# Reading a nanobody interface with a Pseudomonas oxidase family protein

The starting design was a nanobody modelled against a pyridoxamine 5'-phosphate oxidase family protein from Pseudomonas. Its framework and its first two binding loops, CDR1 and CDR2, lay along a target helix, while CDR3 also reached a neighbouring loop and strands.

Target sequence: MIEITADMEVIIKQAILSSVVTFNENGTPNVSLKASLTVVSGGLYFIDIASPQTILNLRLNPAVEINVIDITQRRGYRFKGRALILLSNEDEFLVIANWVRAANGPEHPVHHVIKIEATSITPLLSPARVYGQSSSKSK

Starting nanobody: EVQLVESGGGLVQAGGSLRLFCAASGFTLSDSVVAWLRQAPGKRREWVALITPEGKTNYADSVKDRFTISRDNAKNTVSLQMNSLKPEDTAIYFCARLTRSMTLLWGQGTQVTVSS

Predicted complex (target, then binder):
């Protein structure tokens, strides 16, 4: 398991939304936006509320990519890996559901918990941040 | 060796107070979701309270406004202050940490008995 660094956690929190990319059965891409990407005890997760296509896709093919971007810093991370839909016992599910409700409100639904086992993590940088502003030729 | 140890249980009169402690060894609690659950004799285990790494808390309705969960990072502990105790609060109280695999690491439990 690749280690989630402190900078990655900061970016995840500052991004607010993540793009979760899965494969449809016909091989076309599916993208879902999640506000629930989080780090718990060094593990990477999101909570699914109402993304039936994402869940169907992950049951057939666990390959996943997740992008997070901090718009103000114009940088982020790409997480590539495999998703695991967790089967939790009653006690575990109660703790997880009430953890989500601590952040989002007492009636917030929780349907699935998805663990992300990252196989590669790469930075995302705006090309404008990397290259200079001037590309002048002598004129 | 990774473990959680609860303490602070005992016998108390109805209307009284107790403070439970959950101490961790072999890992740091400050980055974890930590919960208290309880099990009364012959009943299913129920969730009581939790605290997140960010310090957000949530409580079961039956204990809301009477119990307070808090974290002491310097001592690597989480505590549960229990006020206005009722006989229905009698149970074994377990501390549990939500692991990185989204399973619970449990302590052994501490008995709380509230007499009428």

Residues are numbered sequentially along each chain, without an antibody scheme. Nanobody Arg45 formed a salt bridge with target Asp91 at one end of the helix, and CDR1 and CDR2 covered target Val95, Asn98, Trp99 and Ala102 further along. All structures and outcomes here came from computation, and none was measured experimentally.

## CDR1 against the helix

The p.Ala35Glu variant was predicted to bind far worse than the starting design. Nanobody Ala35 had rested against target Val95, whereas the glutamate variant could not be placed reliably. A larger, charged group probably fitted badly against this nonpolar spot.

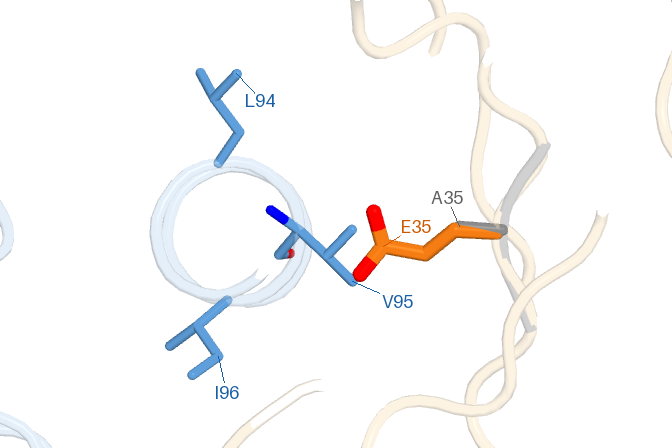
The p.Ala35Glu edit overlaid on the earlier pose, with the old side chain gray, the new one orange, and target Leu94, Val95 and Ile96 blue. In every panel, a dashed line is a polar contact in that particular model; the text counts only contacts that most of the models share.

The opposite charge, p.Ala35Lys, was also predicted to impair binding severely. Again no dependable pose emerged. Since both charges failed, the likely problem was bulk or the cost of burying any charge beside target Val95, and alanine stayed.

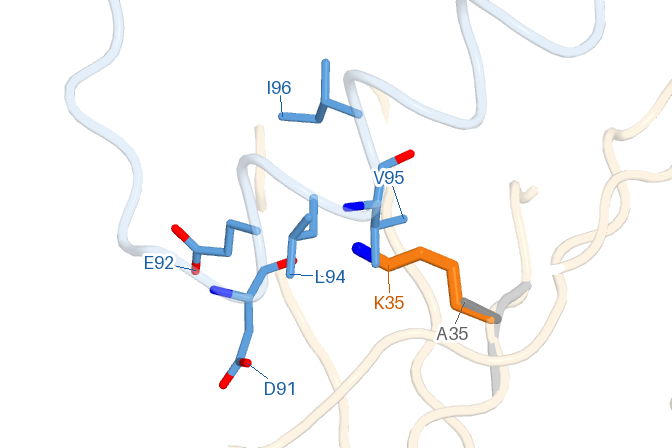
The p.Ala35Lys edit overlaid on the earlier pose near target Asp91, Glu92 and Val95.

## Around the target's Ser41 loop

In CDR3, p.Arg100Met was predicted to leave binding about unchanged. Arginine had touched target Ser41, and methionine touched both Ser41 and Gly42. The positive charge seemed dispensable, but the edit was not kept.

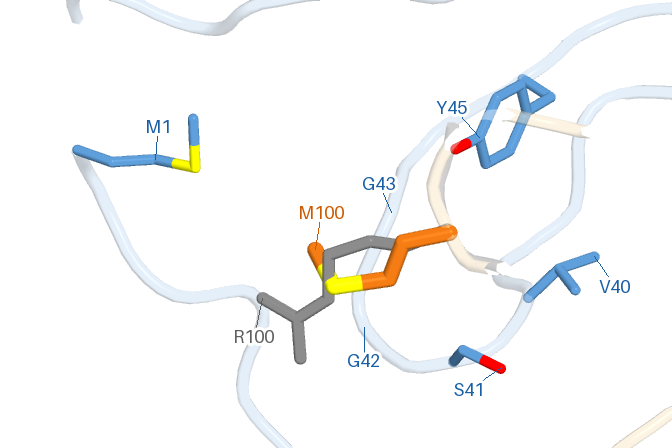
The p.Arg100Met edit beside target Ser41 and Gly42.

The CDR1 variant p.Val33Ala was a better predicted binder and became the working design. Valine had leaned on target Trp99, while alanine instead made a backbone hydrogen bond to target Ser41. Nanobody Leu50, Asn58 and Met102 gained contacts with target Val95, Asn98 and Ile116, respectively, although nanobody Leu37 left target Asp91. The smaller side chain may have let the whole interface settle differently.

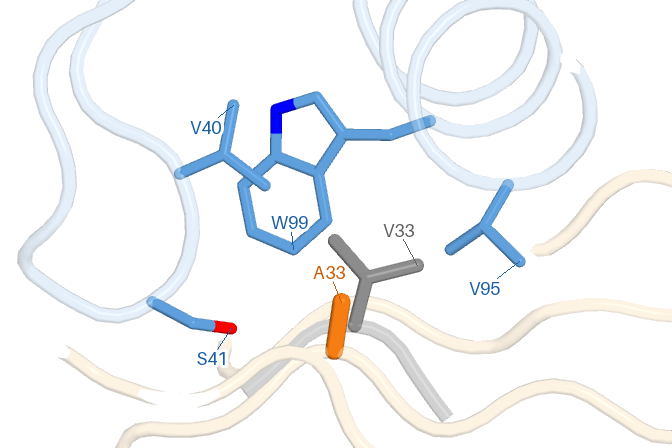
The p.Val33Ala edit with target Ser41, Val95 and Trp99.

With p.Ser32Met + p.Glu54Tyr, the nanobody was much less likely to bind, by the model, and the pair was dropped. Nanobody Ser32 had only grazed target Ser41, and nanobody Glu54 had lacked a consistent partner. The variant had no trustworthy pose, and neither edit could be blamed individually.

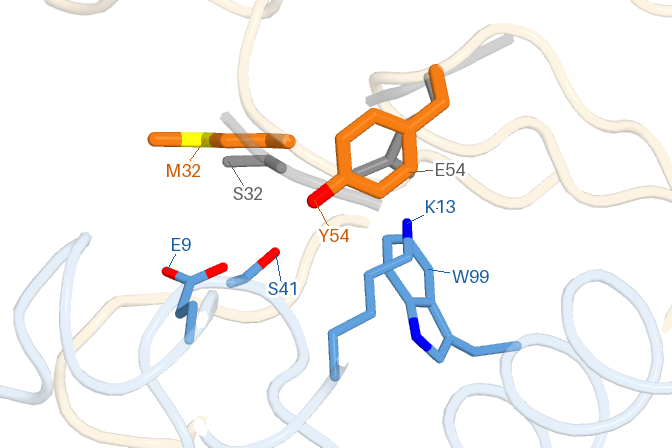
The p.Ser32Met + p.Glu54Tyr edits with target Glu9, Lys13, Ser41 and Trp99.

The single edit p.Ser32Ile was predicted to improve binding and joined the working design. Like serine, isoleucine only brushed target Ser41. Nanobody Ala33 lost its hydrogen bond to that residue, and nanobody Thr52 lost touch with target Trp99, so the contacts did not explain the gain.

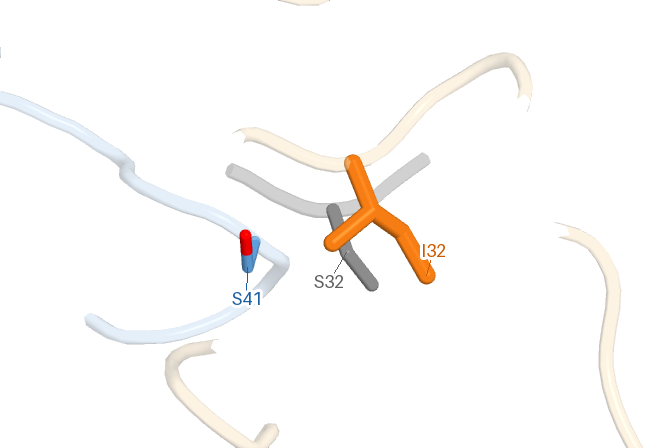
The p.Ser32Ile edit beside target Ser41.

Back in CDR3, p.Leu98Pro was predicted to be advantageous and was carried forward. Leucine had spanned target Val40, Val95 and Ile96, whereas proline sat against Val40 and Ser41. Target Ser41 also gained packing from nanobody Ile32 and hydrogen bonds from nanobody Ala33 and Arg97, though some contacts elsewhere disappeared. Proline's ring restricts the backbone and may have held CDR3 in a shape suited to this loop.

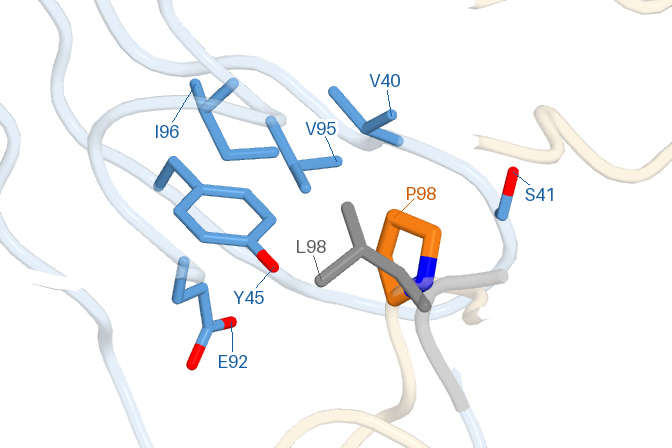
The p.Leu98Pro edit among target Val40, Ser41, Val95 and Ile96.

## CDR2 over the middle of the helix

The p.Leu50Ser variant was a far poorer predicted binder than the working design. Nanobody Leu50 had covered target Val95, Asn98 and Trp99, and with serine the model found no convincing arrangement. A small polar side chain presumably could not replace that largely hydrophobic packing, so leucine remained.

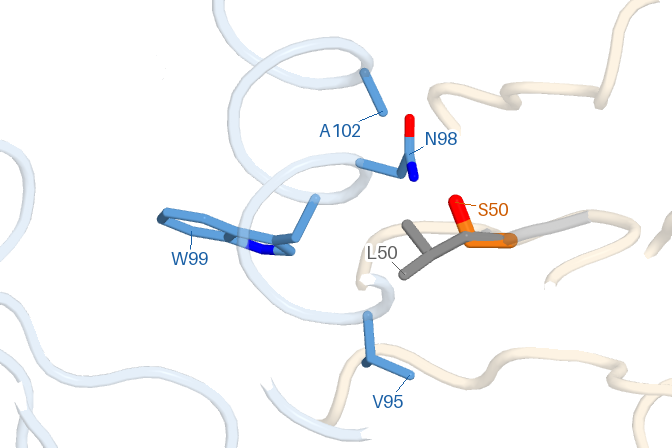
The p.Leu50Ser edit overlaid on the earlier pose near target Val95, Asn98 and Trp99.

## CDR3 and the edges of the site

Together, p.Asp31Asn + p.Arg100Ser were predicted to improve binding, and both entered the working design. Nanobody position 31 stayed in marginal contact with target Ser41. Nanobody Arg100 had by then lain against target Met1 and Glu3; serine kept the Met1 contact and hydrogen-bonded to the backbone of target Ile2. Nanobody Met102 exchanged packing on target Lys115 for Ala83 and gained a backbone hydrogen bond to target Glu117. A short polar residue may have suited the target's amino terminus, but neither edit was tested alone.

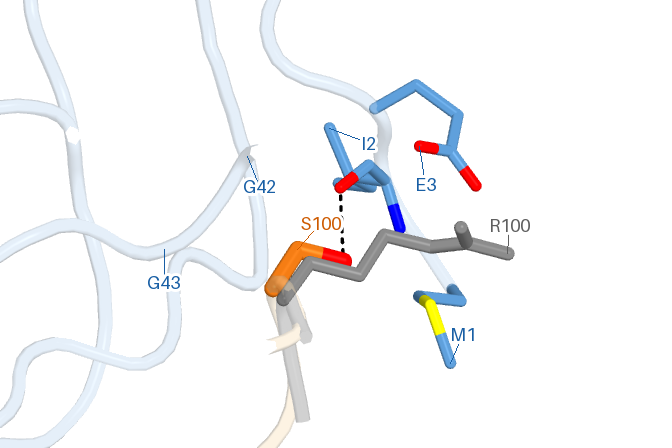
The p.Arg100Ser edit beside target Met1, Ile2 and Glu3.

The p.Pro98Ile edit was predicted to be highly damaging and was discarded. Isoleucine reached beyond target Val40 and Ser41 to Tyr45, Glu92, Val95 and Ile96. However, nanobody Ile32 and Ala33 lost their hold on target Ser41, and nanobody Asn58 lost its bond to the backbone of target Asn98. Broader packing by one residue apparently came at the expense of others.

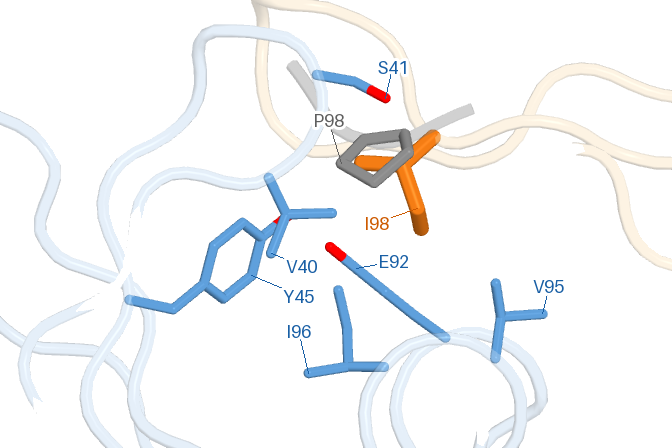
The p.Pro98Ile edit among target Val40, Ser41, Tyr45 and Val95.

In CDR2, p.Thr57Ile was predicted to be tolerated, with no real gain, and was not adopted. Both side chains merely skimmed target Ala102, probably leaving the added hydrophobic surface little to do.

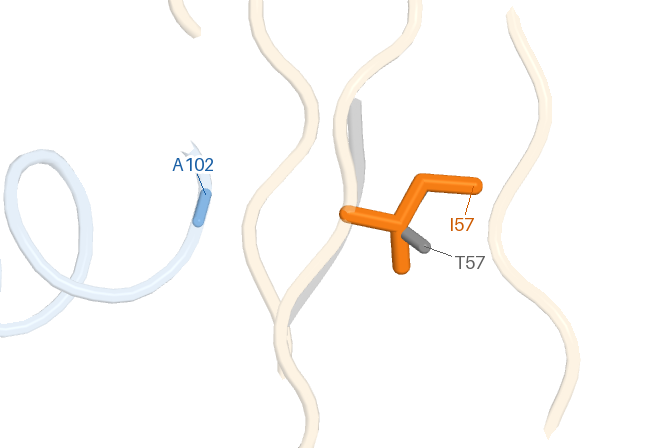
The p.Thr57Ile edit near target Ala102.

The p.Arg97Lys + p.Ser100Thr variant was predicted to bind worse and was set aside. Lysine lost the hydrogen bond that arginine had made to the backbone of target Ser41. Threonine kept the bond to target Ile2 but lay against Gly42 instead of Met1, and nanobody Met102 lost its hydrogen bond to target Glu117. Either edit, though chemically conservative, could have been responsible.

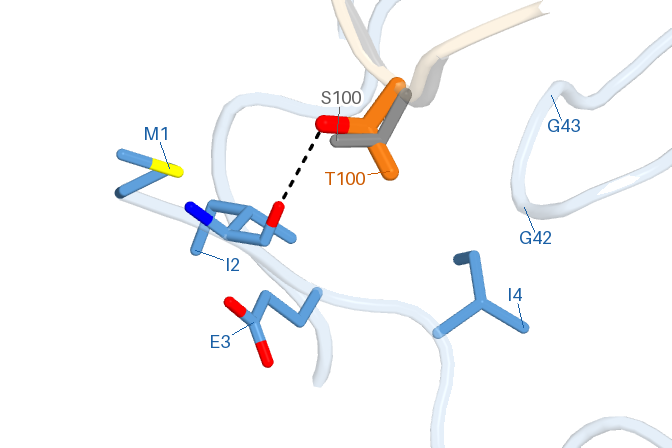
The p.Ser100Thr edit with target Met1, Ile2 and Gly42.

Making p.Pro98Thr gave a poorer predicted binder, so proline stayed. Threonine hydrogen-bonded to the backbone of target Val40 and touched target Tyr45, while nanobody Ser100 gained a backbone bond to target Gly42 and nanobody Met102 left target Ala83. The new bonds seemingly could not make up for proline's shape.

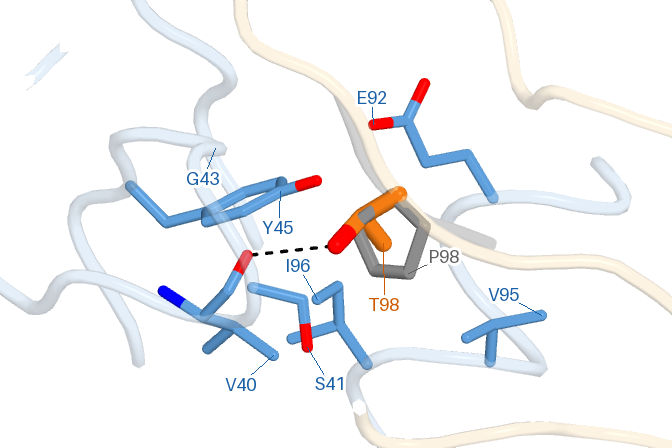
The p.Pro98Thr edit near target Val40, Ser41 and Tyr45.

At the helix's far end, the CDR2 variant p.Lys56Trp was predicted to bind about as well as the working design and was not kept. Lysine had contacted target Ala102, and tryptophan extended to Ala103 as well. Extra coverage at this rim appeared to matter little.

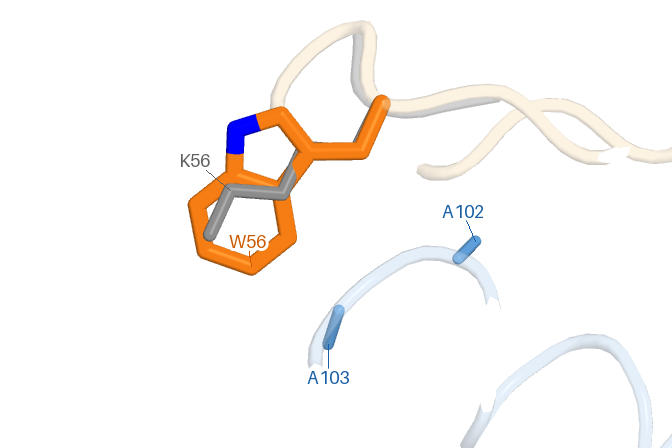
The p.Lys56Trp edit beside target Ala102 and Ala103.

The p.Pro98Asp edit was predicted to impair binding greatly and was rejected. Proline had nestled against target Val40 and Ser41, but the aspartate variant gave no reliable pose. Losing the ring while bringing a charge near nonpolar target residues was a plausible cause.

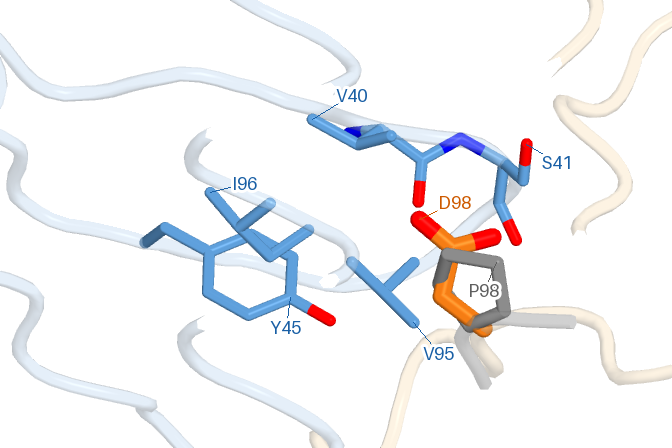
The p.Pro98Asp edit overlaid on the earlier pose near target Val40, Ser41 and Ile96.

## The whole interface

The best design carried p.Asp31Asn + p.Ser32Ile + p.Val33Ala + p.Leu98Pro + p.Arg100Ser. It was predicted to bind far better than the start, with a confidently modelled interface.

Final nanobody: EVQLVESGGGLVQAGGSLRLFCAASGFTLSNIAVAWLRQAPGKRREWVALITPEGKTNYADSVKDRFTISRDNAKNTVSLQMNSLKPEDTAIYFCARPTSSMTLLWGQGTQVTVSS

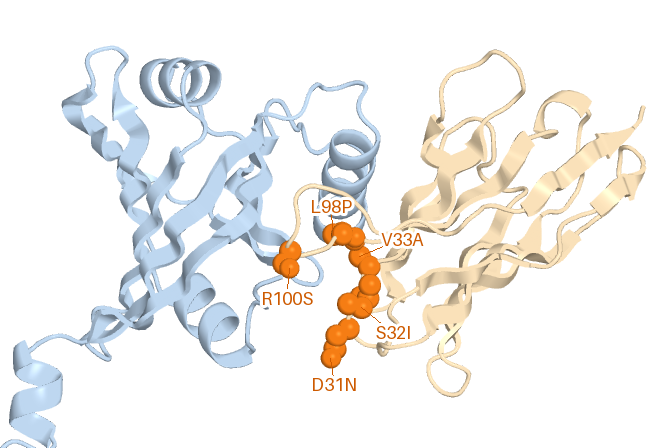
The final complex, with the target pale blue, the nanobody pale orange and side chains that differ from the start as orange spheres.

Along the target helix, the predictions favored a small residue at nanobody position 35 against target Val95, and hydrophobic leucine at 50 over target Val95, Asn98 and Trp99. Nanobody Arg45 and Asn58 supplied polar links to target Asp91 and Asn98, though neither was varied. Around target Val40 and Ser41, the preferred nanobody residues were Ile32, small Ala33 and rigid Pro98. Nanobody Arg97 and Ser100 bonded to the target backbone, with support only from paired edits.

The predictions argued against long, charged side chains at nanobody position 35, a small polar one at 50, and every tested alternative to proline at 98. More hydrophobic surface at nanobody positions 56 and 57 brought no predicted benefit.